Scientist: The target is a bacterial pyridoxamine 5'-phosphate oxidase family protein: MPAAVESPRRRALAYLAAHRVLTLATSGPLGVWAAAVFYVNDGFDLYFLSASHTRHAQNVAASPRVAATIQEDYADWPEIQGIQCEGTAELLTGAARTHAMAIYRAKYPFLREAPPVIATALEKVGWYRLRPDRLYFVDNSRGFGHRDEINLDTFGEST

The starting design is a 64-residue minibinder: SDDEDLDEVIERIKREAKRILESPDANSPESRRILRQLFMFLFMPIWDPDGDEELAALFEEFRR

Co-folded model of the target and the binder:
Amino acid sequence: MPAAVESPRRRALAYLAAHRVLTLATSGPLGVWAAAVFYVNDGFDLYFLSASHTRHAQNVAASPRVAATIQEDYADWPEIQGIQCEGTAELLTGAARTHAMAIYRAKYPFLREAPPVIATALEKVGWYRLRPDRLYFVDNSRGFGHRDEINLDTFGEST
Amino acid sequence: SDDEDLDEVIERIKREAKRILESPDANSPESRRILRQLFMFLFMPIWDPDGDEELAALFEEFRR
Repeated sequence: MPAAVESPRRRALAYLAAHRVLTLATSGPLGVWAAAVFYVNDGFDLYFLSASHTRHAQNVAASPRVAATIQEDYADWPEIQGIQCEGTAELLTGAARTHAMAIYRAKYPFLREAPPVIATALEKVGWYRLRPDRLYFVDNSRGFGHRDEINLDTFGEST
Repeated sequence: SDDEDLDEVIERIKREAKRILESPDANSPESRRILRQLFMFLFMPIWDPDGDEELAALFEEFRR
């Protein structure tokens, strides 16, 4: 008995929620750079932390247009799934920063009961949001080279 | 403290990890839980290309 087909959008969101690391592609005066960061999603927005002096953080400050991938190390072609996206990354302030800290702590339990020195560090790191404007879900289980562009317009879901 | 920058806080975290690893209770379940928290945080920017030989040595000691 076939189960109901899950939309590509819902599968992409489930994939984001099930994973913890994205590879961030940035550019700056020294050229392109790729760095892995731990993230949390809220919808399709991707939040991460960094020290401001890292190359990827300096690149974001200079040129906020970025790309990212999320995938596992798949052993066989039919298993390949992943996210590819591009958009804007920015350092957060105010309410947006507070939101990022809250959802990040919810995803990473070791931060909820962390020693005070970690709480101090979390107040001093930079908090960033990658907001995609194009996002693809790659899923070879749906066919050779199958890739869906995901509709990111969240206003269309409200009544 | 408020006058402490992030690098100084990171050094405090490394010192705390070292203190616990050198303690008689280093292998207790509570110590291992705290050490995991400290190392998970220290590796959150896991692509810091500056390298940190001290952090690597502390982590190898934790893994033993």

Where do they meet?

Colleague: Mainly at a hydrophobic patch. The binder's first helix lies against target Val117, Thr120, Ala121, Lys124 and Val125, while its second reaches Phe38, Tyr104, Phe110, Ile118 and Leu122. All structures and effects here are computed predictions, not measurements.

Scientist: The first mutant combines F43I and W47I. Binder Phe43, in helix 2, has no steady contact, and loop residue Trp47 rests on target Ala36. Is this bad news for binding?

Colleague: No, the prediction is neutral news, so the parent sequence stays. The mutant cannot be placed confidently on the target, leaving no contacts to interpret.

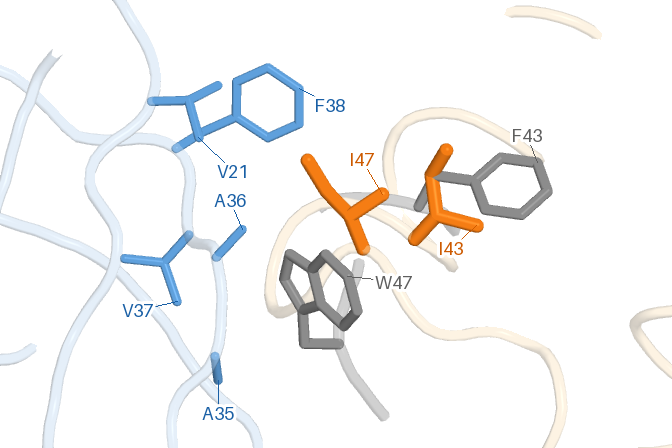
F43I and W47I near target Ala36 and Phe38, with old side chains gray, new ones orange and target residues blue. In every panel, a dashed line is a polar contact in that particular model; some don't hold up in repeat predictions, and the text doesn't count them.

Scientist: P45I replaces a proline in binder helix 2 that has no steady partner. Does it improve binding?

Colleague: Yes, a predicted improvement, and it is carried forward. Ile45 packs against target Leu49 and Val125 and forms a backbone-to-backbone hydrogen bond with Ala51. Binder Met40, Phe41 and Met44 gain target Phe38, Leu111 and Tyr108, respectively, though binder Gln37 loses Glu113 and Pro115. Isoleucine probably helps by supplying both hydrophobic bulk and the backbone NH that proline lacks.

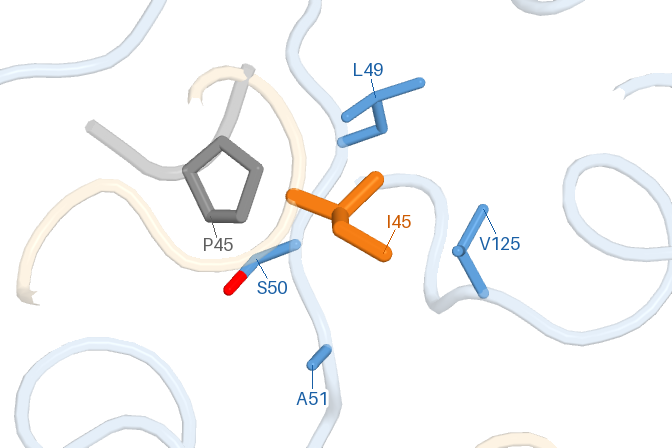
P45I with target Leu49, Ala51 and Val125.

Scientist: Binder Ile13, in helix 1, touches target Val117, and binder loop residue Asp48 grazes target Trp33. Would I13M with D48M be a step backward?

Colleague: Yes, predicted binding worsens, and both are dropped. Met13 reaches target Ile118 as well as Val117, while Met48 finds no steady partner. These contacts don't explain the decline.

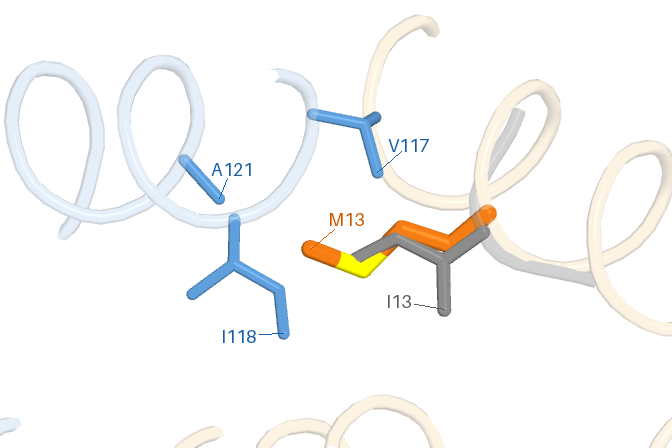
I13M with target Val117, Ile118 and Ala121.

Scientist: Binder Glu4, in the opening loop, makes a backbone hydrogen bond to target Lys124. Binder Phe41, in helix 2, sits among target Leu111, Ile118, Ala121 and Leu122. Say whether E4R with F41H raises binding.

Colleague: It doesn't; predicted binding falls sharply, no reliable pose emerges, and neither is kept. A polar histidine plausibly suits that greasy pocket poorly, but the charge reversal at position 4 may contribute.

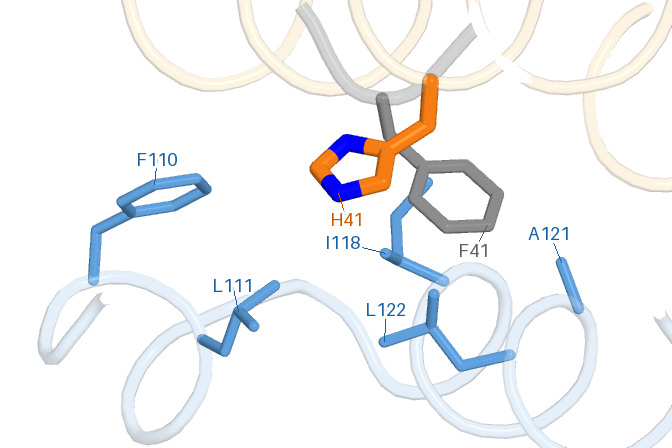
F41H with target Leu111, Ile118, Ala121 and Leu122.

Scientist: Next come L6E and I46L. Binder Leu6, in helix 1, contacts target Ala51, Ala121, Lys124 and Val125, while binder Ile46, in helix 2, brushes target Thr54. Is this mutant a poorer binder than the parent sequence?

Colleague: No, it is predicted to bind better, and both mutations stay. Glu6 gives up target Ala121 but hydrogen-bonds to the backbone and side chain of Ser52. Leu46 only skims target Ala51 and Thr54, and binder Ile45 gains Ser50. A carboxylate seems suited to this polar loop, although neither mutation is tested alone.

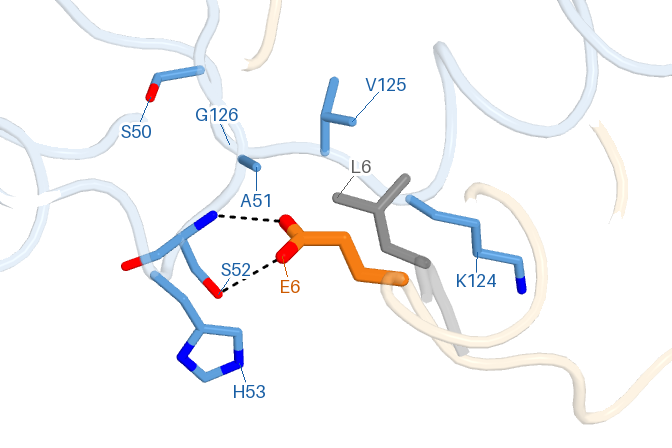
L6E with target Ala51, Ser52, Lys124 and Val125.

Scientist: Binder Arg63, in helix 3, has no lasting target contact. Is R63K bad news?

Colleague: No, the computed effect is neutral, and it isn't kept. Lysine preserves the charge and likewise stays off the target, which probably explains it.

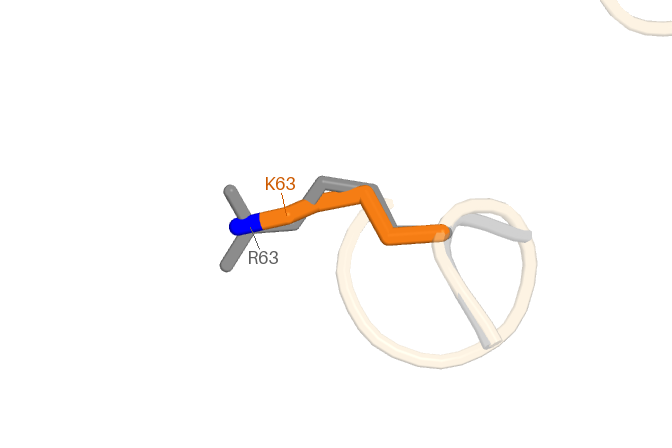
R63K, with no target residue close enough to draw.

Scientist: Binder Glu6 bonds to target Ser52 and touches Ala51, Lys124 and Val125, while binder Trp47 now lies on target Ala36 and Phe38. Is E6D with W47Y an improvement?

Colleague: No, a predicted regression, so both are dropped. Asp6 keeps the Ser52 bonds but loses target Lys124 and Val125, and Tyr47 loses target Phe38. Binder Glu4, Val9 and Arg12 also lose contacts, and Arg12 ends up near the like charge of target Lys124. The shorter aspartate may shift helix 1, though the tyrosine could share the blame.

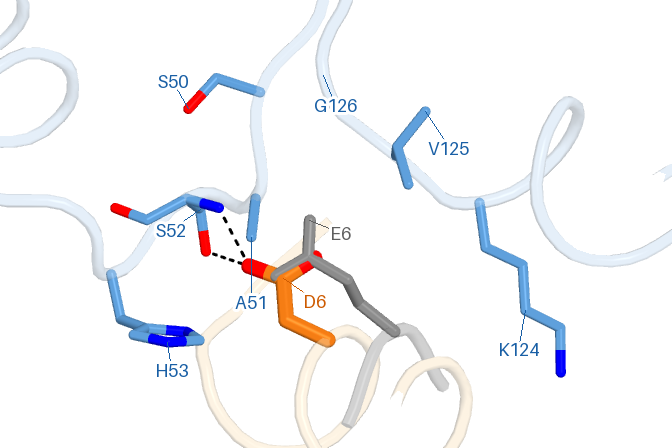
E6D with target Ser52, Lys124 and Val125.

Scientist: Binder Arg12, in helix 1, leans on target Val117. Binder Ile45 touches target Leu49, Ser50 and Val125 and bonds to Ala51. Would R12Q with I45Y be a step backward?

Colleague: Yes, modelled binding is far worse, and neither is kept. Tyr45 retains those contacts and adds packing on Ala51, but Gln12 hardly reaches the target. Binder Glu4 loses its bond to target Lys124, and Glu6 loses Lys124 and Val125. Perhaps the bulky ring, the missing arginine or both unsettle helix 1.

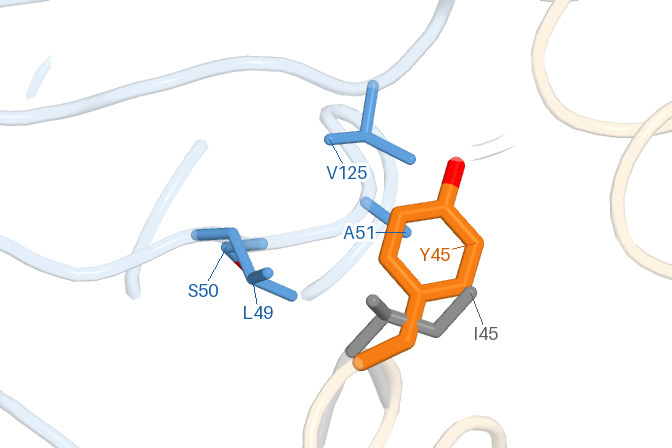
I45Y with target Leu49, Ser50, Ala51 and Val125.

Scientist: Neither binder Lys18, in helix 1, nor loop residue Gly51 steadily touches the target. Say whether K18A with G51E raises binding.

Colleague: It doesn't; predicted binding is flat, and the parent sequence stays. Presumably that is because neither replacement engages the target.

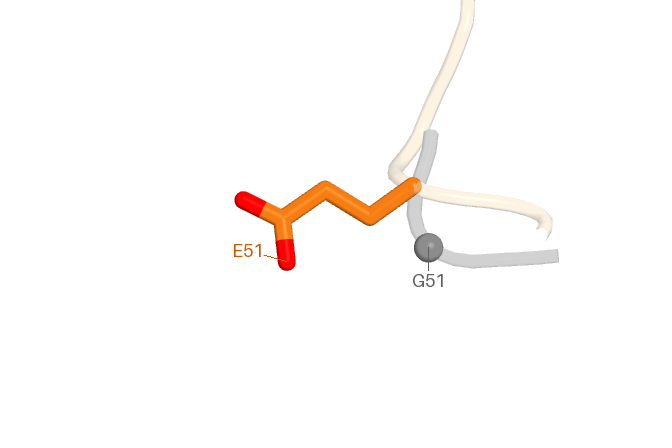
G51E, with no target residue within drawing range.

Scientist: Binder Asp7, in helix 1, grazes target His53, while binder Phe41 occupies the pocket of target Leu111, Ile118, Ala121 and Leu122. Does D7T with F41L make a poorer binder?

Colleague: Yes, it is predicted to be poorer, and both are dropped. Thr7 has no steady contact, Leu41 keeps only target Ile118, and binder Ile45 loses target Ser50. Leucine is hydrophobic but probably too small to span the pocket, though an effect of D7T can't be excluded.

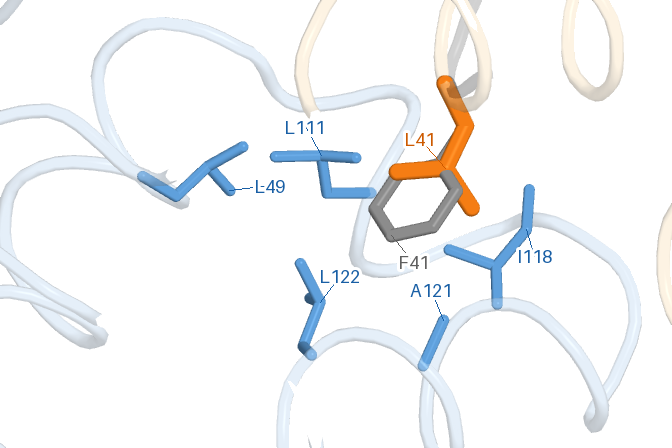
F41L with target Leu111, Ile118, Ala121 and Leu122.

Scientist: Now G51E, at that contact-free binder loop position, is paired with W47G, which removes the binder ring lying on target Ala36 and Phe38. Is this bad news for binding?

Colleague: No, good news: predicted binding rises, and both mutations join the parent sequence. Neither new residue makes steady contact, and binder Ile45 loses target Ser50, so contacts don't explain the gain. Glycine might let the loop after helix 2 relax. The earlier neutral mutant containing G51E points toward W47G, but doesn't isolate it.

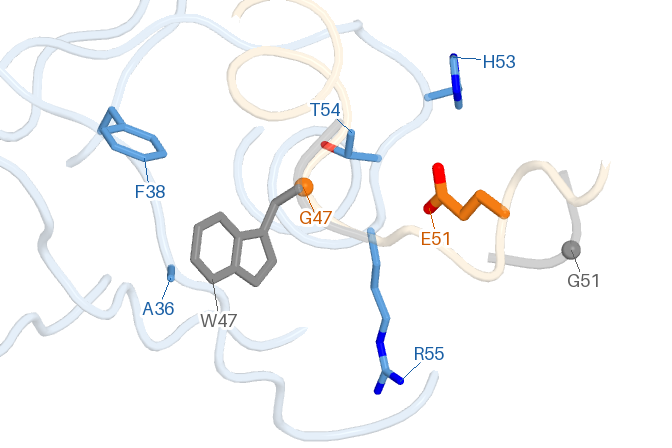
W47G and G51E with target Ala36, Phe38, His53, Thr54 and Arg55.

Scientist: Binder Arg12 still leans on target Val117, and binder Ile45 meets target Leu49 and Val125 and bonds to Ala51. Does R12A with I45Y represent an improvement?

Colleague: No, a computed regression, and neither is kept. Ala12 only brushes Val117, while Tyr45 adds packing against target Ser50 and Ala51. Binder Glu8 gains a salt bridge to target Lys124, but binder Glu4, Glu6 and Val9 lose target Lys124, Val125 and Thr120, respectively. Both Tyr45 mutants disturb helix 1, suggesting that the ring crowds it, but both also remove Arg12, so the causes can't be separated.

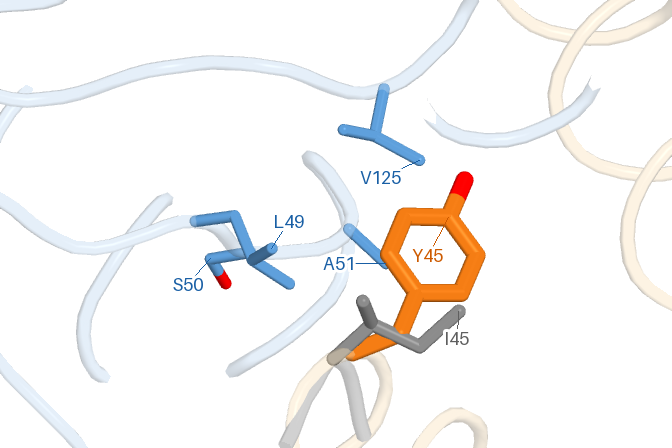
I45Y beside target Leu49, Ser50, Ala51 and Val125.

Scientist: Binder Leu38, in helix 2, rests against target Ile118. Would L38F be a step backward?

Colleague: No, the prediction is more like standing still, so leucine stays. The new ring reaches target Pro115 and Val117 as well as Ile118, and binder Gln37 picks up target Ala114. This position may lie at the rim of the patch, where extra contact adds little.

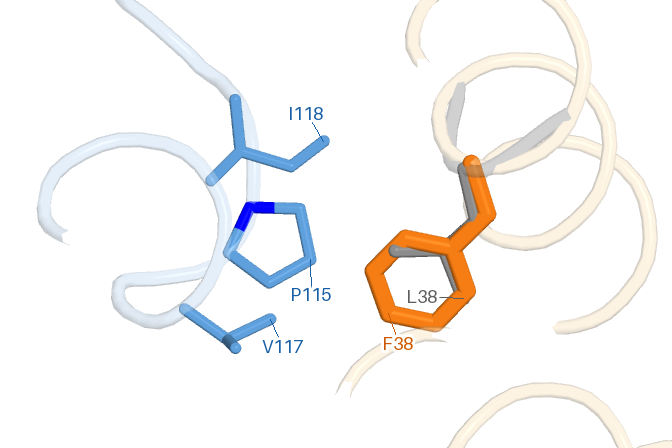
L38F with target Pro115, Val117 and Ile118.

Scientist: L38Y replaces the same binder leucine beside target Ile118. Say whether it raises binding.

Colleague: It doesn't; modelled binding is flat, and it isn't kept. Tyrosine touches the same target residues as phenylalanine, and binder Ile45 regains target Ser50. That a hydroxyl is tolerated also suggests a partly exposed position.

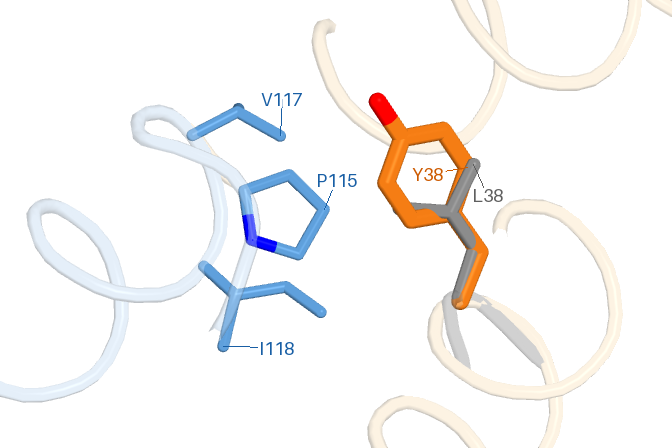
L38Y with target Pro115, Val117 and Ile118.

Scientist: Binder Met44, in helix 2, nestles among target Phe38, Tyr104, Tyr108 and Phe110, and its neighbor Ile45 covers target Leu49 and Val125. Does M44Y with I45N make a poorer binder than the parent sequence?

Colleague: Yes, it is predicted to be far poorer, and both are dropped. Tyr44 keeps only target Phe38. Asn45 holds on to target Leu49 and the backbone bond to Ala51 but loses Val125. Binder Phe41 and Phe43 also lose target Leu111 and Phe38, respectively. A rigid ring may fit the aromatic cluster less well than flexible methionine, and asparagine is probably too polar for its surroundings; either or both could be responsible.

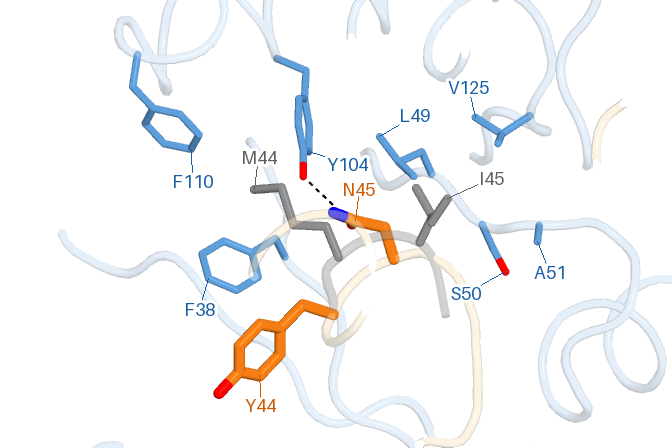
M44Y and I45N with target Phe38, Leu49, Tyr104, Phe110 and Val125.

Scientist: In binder helix 2, Arg33 has no lasting contact, and Leu38 touches target Ile118. Is R33K with L38M bad news?

Colleague: No, the predicted news is neutral, and the parent sequence stays. Lys33 just skims target Glu113, and Met38 trades target Ile118 for Pro115. Binder position 38 again appears tolerant.

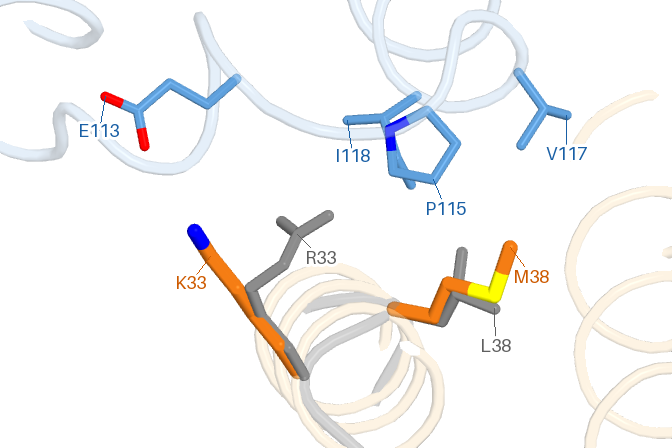
R33K and L38M with target Glu113, Pro115, Val117 and Ile118.

Scientist: Which design comes out best overall?

Colleague: The one carrying L6E, P45I, I46L, W47G and G51E: SDDEDEDEVIERIKREAKRILESPDANSPESRRILRQLFMFLFMILGDPDEDEELAALFEEFRR

It is predicted to bind far better than the starting design, and its interface is modelled with confidence.

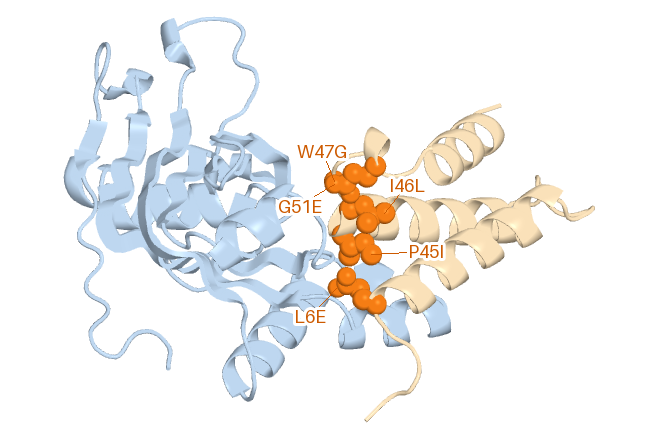
The whole final complex, with the target pale blue, the binder pale orange and the side chains that differ from the start as orange spheres.

Scientist: So what does this target want from a binder?

Colleague: The predictions favor a hydrophobic core on binder helix 2. Aromatic Phe41 fills the pocket of target Leu111, Ile118, Ala121 and Leu122, and flexible Met44 fits the target's aromatic cluster, with binder Met40 alongside. Position 45 does best with isoleucine, whose side chain covers target Leu49 and Val125 while its backbone bonds to Ala51.

On binder helix 1, they favor a glutamate at position 6, long enough to bond to target Ser52 while touching Lys124 and Val125, with binder Val9, Arg12 and Ile13 lying along the target helix. Binder position 38 accepts several large side chains without predicted gain, and position 47 needs no ring.

They argue against proline at binder position 45. With less certainty, because these mutations come in pairs, they also disfavor histidine or leucine at 41, tyrosine at 44, tyrosine or asparagine at 45, aspartate at 6 and removal of Arg12.